Changing a nanobody against a Lentzea DUF6228 protein

The target is a DUF6228 family protein from an unclassified Lentzea, possibly just one domain of it.

Target sequence: MEVTITCKDYSNSRVRFFDCVYEEDLSSVAATIELRSSRVVVLIECTDVQPELPDFLESLTAAGGSHSVSALPELVVSAEVSDDGAIRLEWVFRETDGHCGPSSASVDIWLDSLDDVRIAAAQIRALLPA

Starting nanobody, numbered sequentially along the chain: QVQLVESGGGVVQPGRSLRLSCAASGSISSFYFIGWYRQAPGKQRELVASILIPRDHINYADSVKGRFTISRDNSKNTMYLQMNSLKPEDTAVYYCYAEVPTEITGKIYELDDYWGQGTQVTVSS

Backbone model:
Amino acid sequence: MEVTITCKDYSNSRVRFFDCVYEEDLSSVAATIELRSSRVVVLIECTDVQPELPDFLESLTAAGGSHSVSALPELVVSAEVSDDGAIRLEWVFRETDGHCGPSSASVDIWLDSLDDVRIAAAQIRALLPA
Amino acid sequence: QVQLVESGGGVVQPGRSLRLSCAASGSISSFYFIGWYRQAPGKQRELVASILIPRDHINYADSVKGRFTISRDNSKNTMYLQMNSLKPEDTAVYYCYAEVPTEITGKIYELDDYWGQGTQVTVSS
């Protein structure tokens, strides 16, 4: 089961949740999260995708906001809502065990409206156990 | 540098089959993305079929779904495109393509792309 959230008009900018594994004793899902911005890819494992992430996305208003992913605090999702209703979701990964070189990477996902954000949230929620 | 070499193109009648091969000089299990593109005369190059290597997520263009099958053999470092029920509109030069990751930091990678030379497929009565 897999979710892909693609930037408007740019197929090479996306966030993916894939390789999902149910943890029955925890009622949780582990997933691999991909952030791709053009030719740069981040691949990270989240041991526990929690309802808090789709809850954050569903609750967004014109004020925007940000959310640190519970089992993967190096990943922060931020939302800015434009006056015309367009949404910029910024996904930022900050590596804590980096070497010399870049210690963070980000992808901007542009969506047409808060309704599109809620569709993305529903897709992520569908990965979770009932 | 990675090298990609296509083979298996040719001239065939409509309704027949061909199998294309793409041999890689590197280990394809370490690639991020491999796929087949095609370019018909006067048209833009288009994706036909691909494998996203982490967990083999496969994608097909709508025009080939159900007729074409992409696969790979890691032991031979080779990707395949089985093309069944060929139509004249499948006539094109077919290119093998790969995105190969280079680690920048622990979880962050940069993708370099590589193209094969192309192999001609002609479907004609």
């Amino acid at each position: 089961m897999e979710v892909t959230i693609t930037c408007k008009d740019y197929s090479n900018s996306r966030v993916r949740f894939f390789d999902c594994v149910y943890e029955e004793d925890l009622s949780s899902v582990a997933a691999t999260i991909e952030l791709r911005s053009s030719r740069v890819v981040v691949l990270i494992e989240c041991t526990d995708v929690q309802p808090e992430l789709p809850d954050f996305l569903e609750s967004l208003t014109a004020a925007g906001g940000s959310h640190s992913v519970s089992a993967l605090p190096e990943l922060v999702v931020s939302a800015e809502v434009s006056d015309d209703g367009a949404i910029r979701l910024e996904w930022v990964f900050r590596e804590t065990d980096g070497h010399c070189g870049p210690s963070s990477a980000s992808v901007d996902i542009w969506l047409d409206s808060l309704d599109d954000v809620r569709i993305a949230a529903a897709q992520i929620r569908a990965l979770l156990p009932a | 540098q990675v090298q990609l070499v296509e083979s298996g193109g040719g001239v065939v009648q409509p309704g027949r089959s061909l199998r294309l091969s793409c041999a890689a000089s590197g280990s394809i299990s370490s690639f991020y993305f491999i796929g087949w593109y095609r370019q018909a005369p006067g048209k833009q190059r288009e994706l036909v079929a691909s494998i996203l290597i982490p967990r083999d997520h496969i994608n097909y263009a709508d025009s080939v779904k159900g007729r074409f099958t992409i696969s790979r053999d890691n032991s031979k470092n080779t990707m395949y495109l089985q093309m069944n029920s060929l139509k004249p509109e499948d006539t094109a030069v077919y290119y093998c393509y790969a995105e190969v990751p280079t680690e920048i930091t622990g979880k962050i990678y940069e993708l370099d792309d590589y193209w094969g030379q192309g192999t001609q497929v002609t479907v004609s009565s």

All structures here, and every gain, loss or lack of effect, are computational estimates rather than measurements.

What does Y32M/K107F/Y109M do to the starting nanobody, our first reference? In CDR1, Y32 hydrogen bonds to target R14 and E34 and touches V41. In CDR3, K107 and Y109 pair backbones with target L43 and V41, and K107 also meets I44, F93 and E95. The candidate ranks far lower, with no reliable placement on the target. Methionine cannot reproduce the tyrosine's hydrogen bonds, which may contribute.

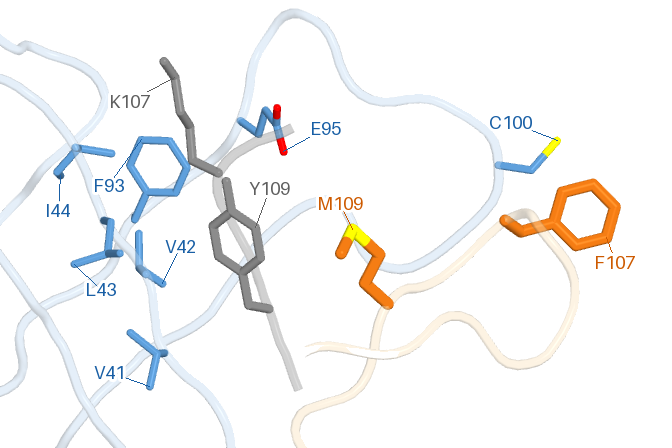
K107F/Y109M near target V41, L43 and F93, with old side chains gray, new ones orange and target residues blue. These views use one predicted model apiece and draw its polar contacts as dashes; a bond that most other predictions lack is treated as absent in the text.

How does H57D/E99K/I108L compare? The binder's H57, in CDR2, touches target E2, while in CDR3, E99 forms salt bridges with target R36 and R39 and I108 rests against F93, S104 and A105. Predicted binding is much weaker, and the binding mode is uncertain. Charge repulsion is plausible, since the changes put an acid near a glutamate and a lysine near arginines.

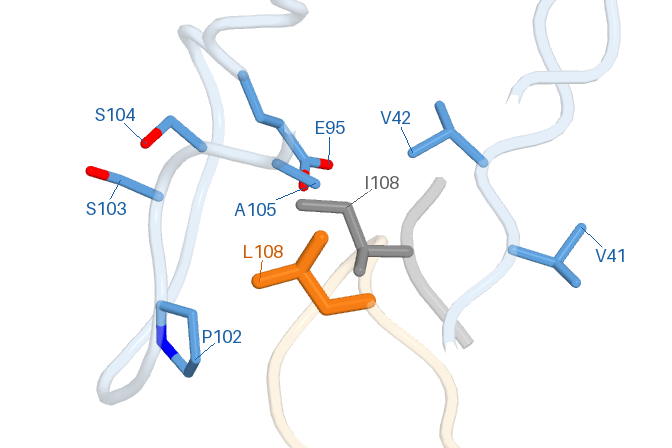
I108L beside target V42, S104 and A105.

What about E99R/D113N? Both original CDR3 acids form salt bridges with target R39, and E99 also reaches R36. This pair underperforms badly in silico and yields no dependable complex. Reversing one negative charge and erasing the other probably leaves those arginines poorly matched.

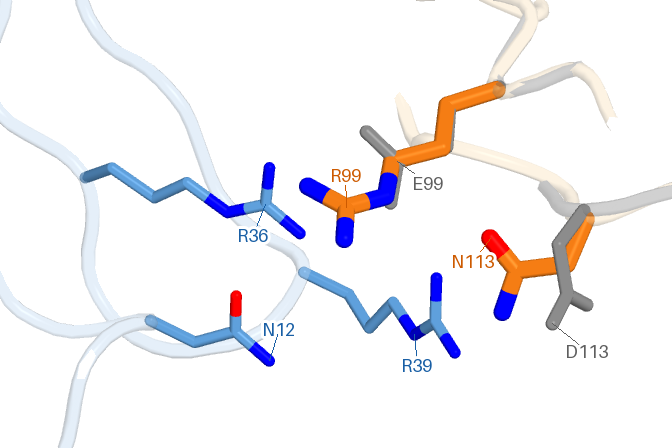
E99R/D113N with target R36 and R39.

Where does T105G/D113E land? In CDR3, T105 hydrogen bonds to target E95 and touches P102, and D113 pairs with target R39. It ranks far below the reference, without a trustworthy pose. Glycine drops the threonine's hydroxyl and glutamate holds the same charge farther out, but their effects cannot be separated here.

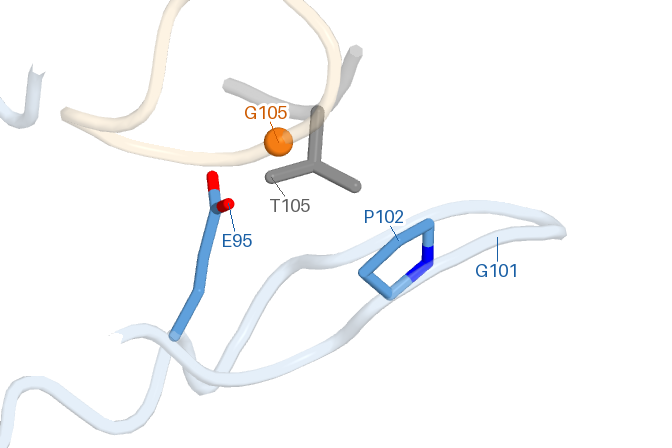
T105G near target E95, G101 and P102.

How does the binder respond to H57R/I104V? H57 lies against target E2, and I104, in CDR3, against target P102. The changes are predicted to be strongly deleterious, and no clear arrangement emerges. The earlier contacts hardly explain this, as arginine could suit a glutamate and valine is only a little smaller than isoleucine.

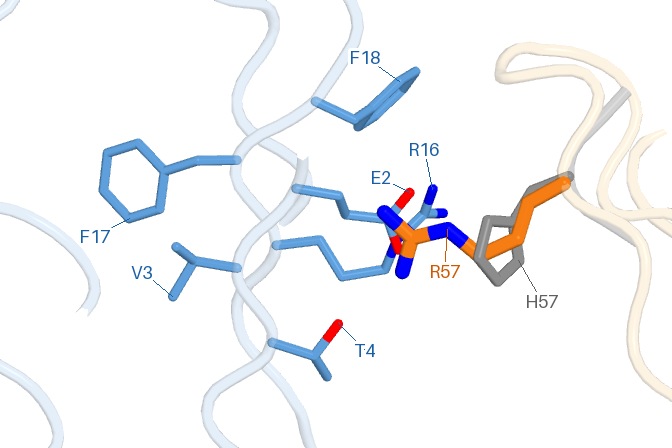
H57R among target E2, R16 and F18.

What happens with P54M/E99Y? The CDR2 proline sits against target F18, and E99 pairs with target R36 and R39. Predicted binding weakens sharply, leaving the nanobody's position unresolved. Tyrosine cannot form salt bridges, and replacing the proline may loosen CDR2.

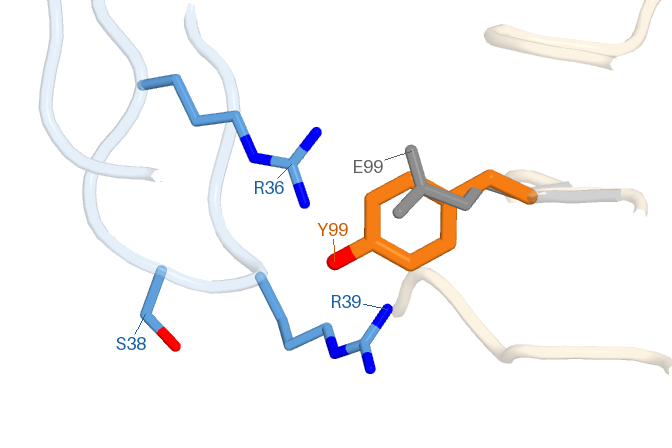
E99Y next to target R36, S38 and R39.

And P54L/E99D/G106L? Along with P54 at target F18 and E99 at the target's arginines, this alters CDR3's G106, which only grazes target E95. The candidate ranks much lower and has no convincing fit. Aspartate keeps the charge but may lack the reach, while swapping out a proline and a glycine could reshape both loops.

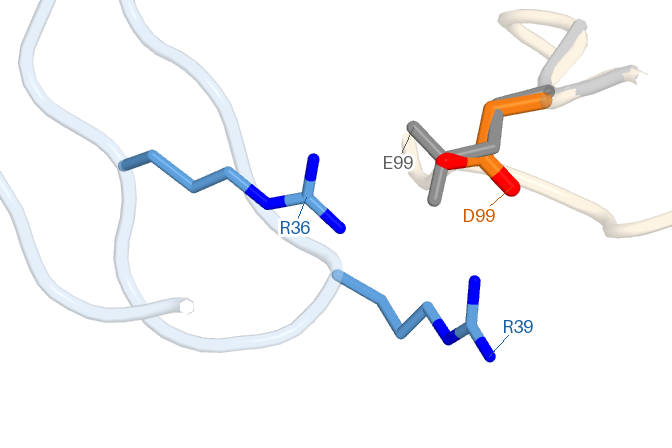
E99D facing target R36 and R39.

What is the effect of Y32W/T105G? Y32 hydrogen bonds to target R14 and E34, and T105 to target E95. The pair underperforms by a wide margin in silico, and its modelled position is unreliable. Both hydroxyl groups are gone, and tryptophan may be too bulky for the space beside target E34 and V41.

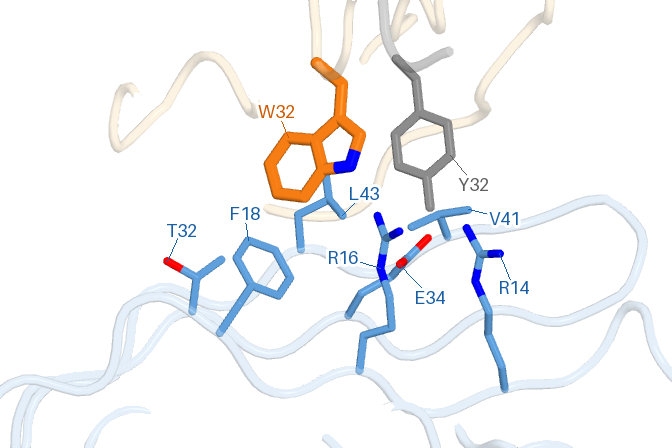
Y32W near target R14, E34 and V41.

How does L52V/E99W/Y109D fare? In CDR2, L52 touches target R16, while E99 pairs with target R36 and R39 and Y109 bonds to the backbone of target V41. Predicted binding is far weaker, with no settled pose. Besides the lost acid at 99, aspartate is generally poor at forming strands and might disturb the backbone pairing at 109.

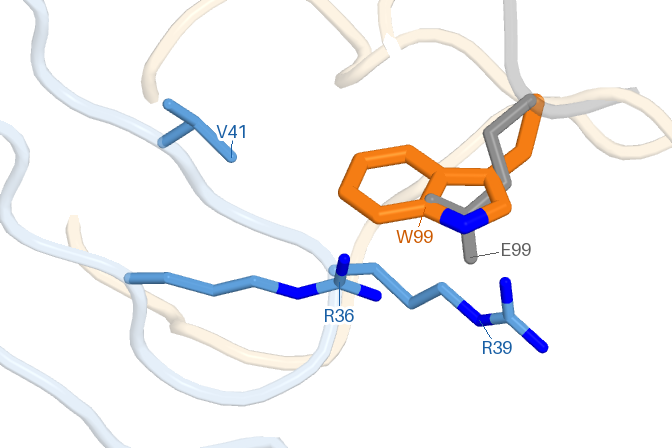
E99W with target R36, R39 and V41.

What comes of Y32M/L111I/D113E? Y32 contacts target R14, E34 and V41, and D113 pairs with target R39. CDR3's L111 bonds to the backbone of that arginine and leans on both it and target V41. The set is predicted to be highly deleterious, and gives no credible complex. The CDR3 swaps look mild, but they alter branching and reach around one arginine just as the tyrosine's hydrogen bonds disappear.

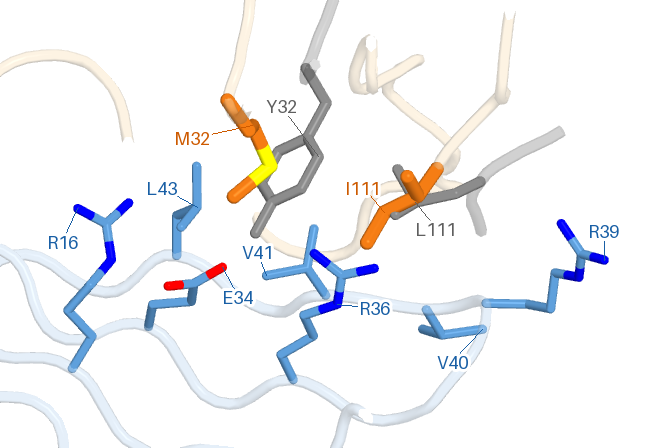
L111I/Y32M around target E34, R39 and V41.

What do we get from Y32N/E99W? The original residues supply hydrogen bonds to target R14 and E34 and salt bridges to target R36 and R39, respectively. The ranking falls steeply, and the nanobody cannot be placed with confidence. Asparagine is polar but much shorter than tyrosine, and tryptophan has no charge, so both sets of interactions may be lost.

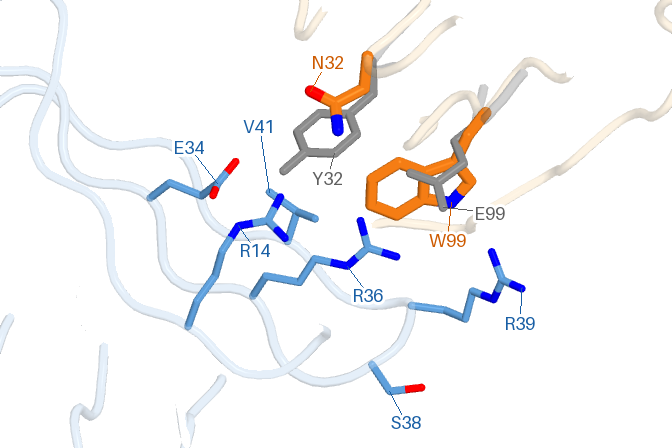
Y32N/E99W near target R14, E34, R36 and R39.

How about E99K/L111F? E99 pairs with target R36 and R39, and L111 lies against target R39 and V41. This candidate heavily underperforms the reference in silico, with its orientation in doubt. Lysine may be repelled by the arginines, and the phenylalanine cannot be judged apart from it.

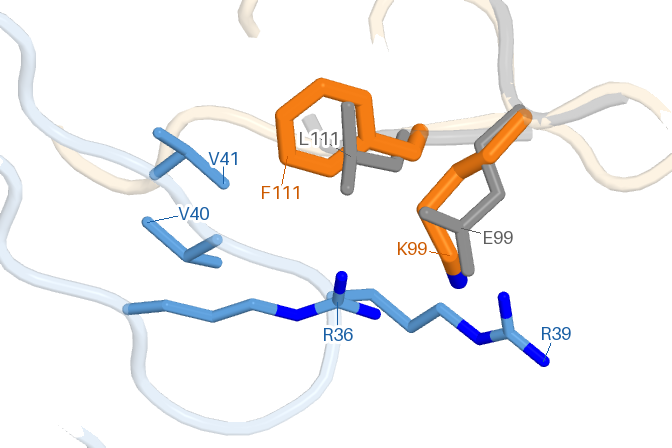
L111F/E99K beside target R36, R39, V40 and V41.

Where does L52F/E99F rank? L52 touches target R16, and E99 balances the charge of target R36 and R39. It ranks far lower and lacks a well-defined pose. A ring at 52 might crowd its neighbors, though the missing glutamate at 99 is a suspect shared with many earlier candidates.

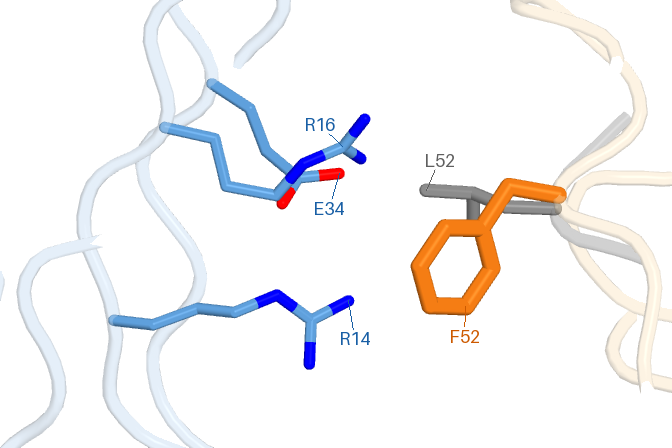
L52F near target R14, R16 and E34.

What does E103R/L111F do? E103, in CDR3, has no stable contact with the target, while L111 bonds to the backbone of target R39 and touches R39 and V41. Predicted binding is much stronger, and this candidate becomes the reference.

F111 keeps those contacts and adds target V40, whereas R103 still has no lasting partner. CDR2 adjusts too: P54 gains target L43, and R55 gains a hydrogen bond to target T32 while easing its close contact with D19. The larger ring plausibly covers the target's valines better, which suggests that E99K was the trouble in E99K/L111F. Still, the charge reversal at 103 may contribute.

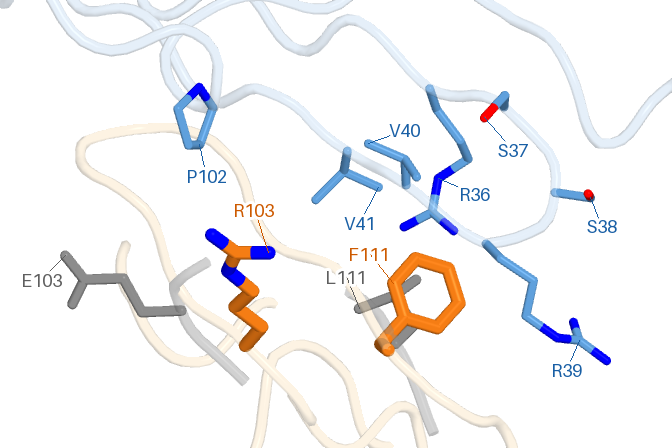
L111F/E103R with target R39, V40, V41 and P102.

How does L52E/R55K/E110I compare with this reference? L52 now touches target F18. R55 forms salt bridges with target D19 and E45, hydrogen bonds to T32 and touches L43, while CDR3's E110 only brushes target R39 and V40. The changes are predicted to be strongly deleterious, and no firm pose remains. Glutamate is a poor match for a phenyl ring, and lysine may not span the partners that arginine's broad tip can.

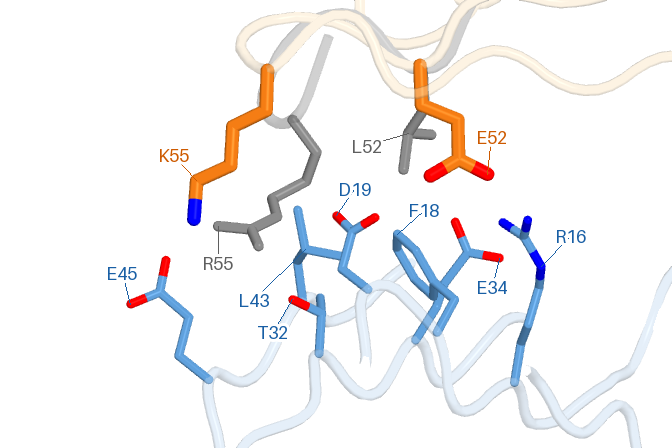
R55K/L52E among target F18, D19, T32 and E45.

What happens with H57R/T105G/K107N? In the reference, H57 hydrogen bonds to target R16 and D19 and touches F18, and T105 just skims target S103. K107 pairs backbones with target L43, touches F93 and forms a salt bridge with E74. The candidate outperforms the reference in silico and takes its place.

R57 forms salt bridges with target E2 and D19 and stays against F18, despite the like charge of R16 nearby. N107 gives up the salt bridge but keeps the backbone pairing, adding a hydrogen bond from its side chain to the target L43 backbone and another from its backbone to target E95. G105 lightly touches the target loop between E95 and P102. Elsewhere, binder R55, R103 and I108 gain contact with target E45, P102 and E95, respectively.

The new polar contacts could explain the gain, but no single change can claim it. H57R and T105G both appeared in poorly ranked candidates earlier, so their effects may depend on the surrounding changes.

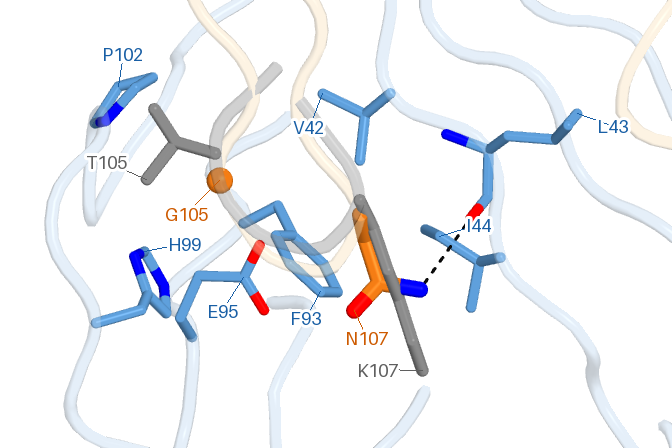
K107N/T105G near target L43, F93, E95 and P102.

What is the effect of F111L/D113E? F111 covers target R39, V40 and V41, and D113 forms a salt bridge with R39. Predicted binding is much weaker. L111 keeps the backbone bond but loses target V40, and E113 touches R39 without a salt bridge. CDR2 also gives up close contacts with target L43 and E45, though binder I104 gains target P102. A smaller hydrophobic group and a misplaced charge could both matter, and every candidate carrying D113E has ranked far lower.

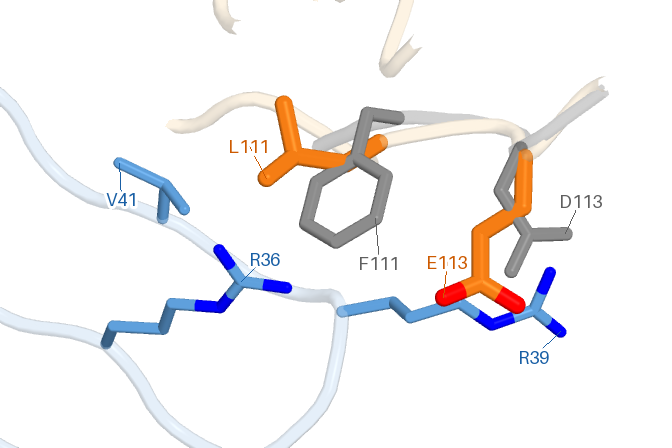
F111L/D113E beside target R36, R39 and V41.

How does Y32H/P54S/E99D fare? Y32 hydrogen bonds to target E34 and touches V41 and L43, P54 also meets L43, and E99 pairs with target R36. The candidate ranks far lower, with no dependable placement. Smaller or more polar residues probably cover L43 less well, and aspartate may fall short of R36.

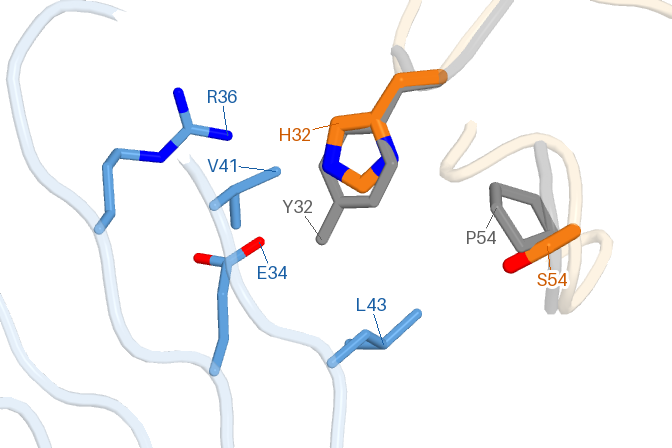
Y32H/P54S near target E34, V41 and L43.

The best design overall carries H57R/E103R/T105G/K107N/L111F. It ranks far above the starting nanobody, and its predicted interface is moderately confident.

Final nanobody: QVQLVESGGGVVQPGRSLRLSCAASGSISSFYFIGWYRQAPGKQRELVASILIPRDRINYADSVKGRFTISRDNSKNTMYLQMNSLKPEDTAVYYCYAEVPTRIGGNIYEFDDYWGQGTQVTVSS

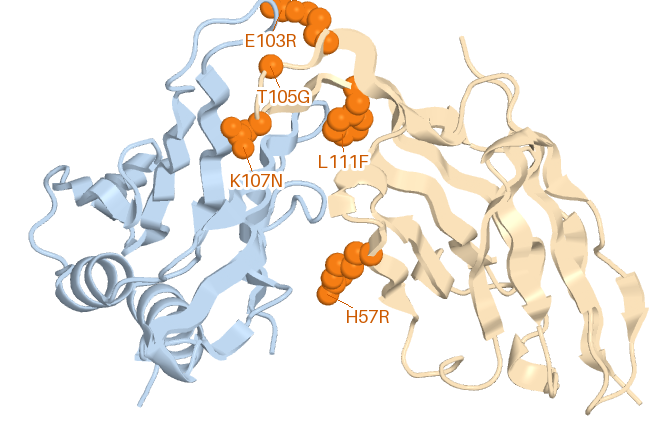
The whole final complex, with the target pale blue, the binder pale orange and side chains that differ from the start as orange spheres.

The predictions favor a CDR3 that runs along the target's strand, with binder positions 107, 109 and 111 bonding to the backbones of target L43, V41 and R39. The preferred side chains are a small amide at 107, tyrosine at 109 and phenylalanine at 111, where the ring covers target V40 and V41. Binder I108 supplies hydrophobic contact with target V42, F93 and the stretch from P102 to A105.

Around that core, the models favor complementary charges with the appropriate reach: binder E99 for target R36, D113 for R39, R55 for E45, and R57 for E2 and D19. Binder Y32 offers a hydroxyl to target E34 and a ring to V41 and L43, while L52 and P54 provide nonpolar cover for target F18 and L43.

They argue against replacing binder E99, even with aspartate, and against altering D113, Y32 or P54, since every candidate that does so ranks far lower. Because changes always come in groups, these preferences are inferences about combinations rather than verdicts on single residues.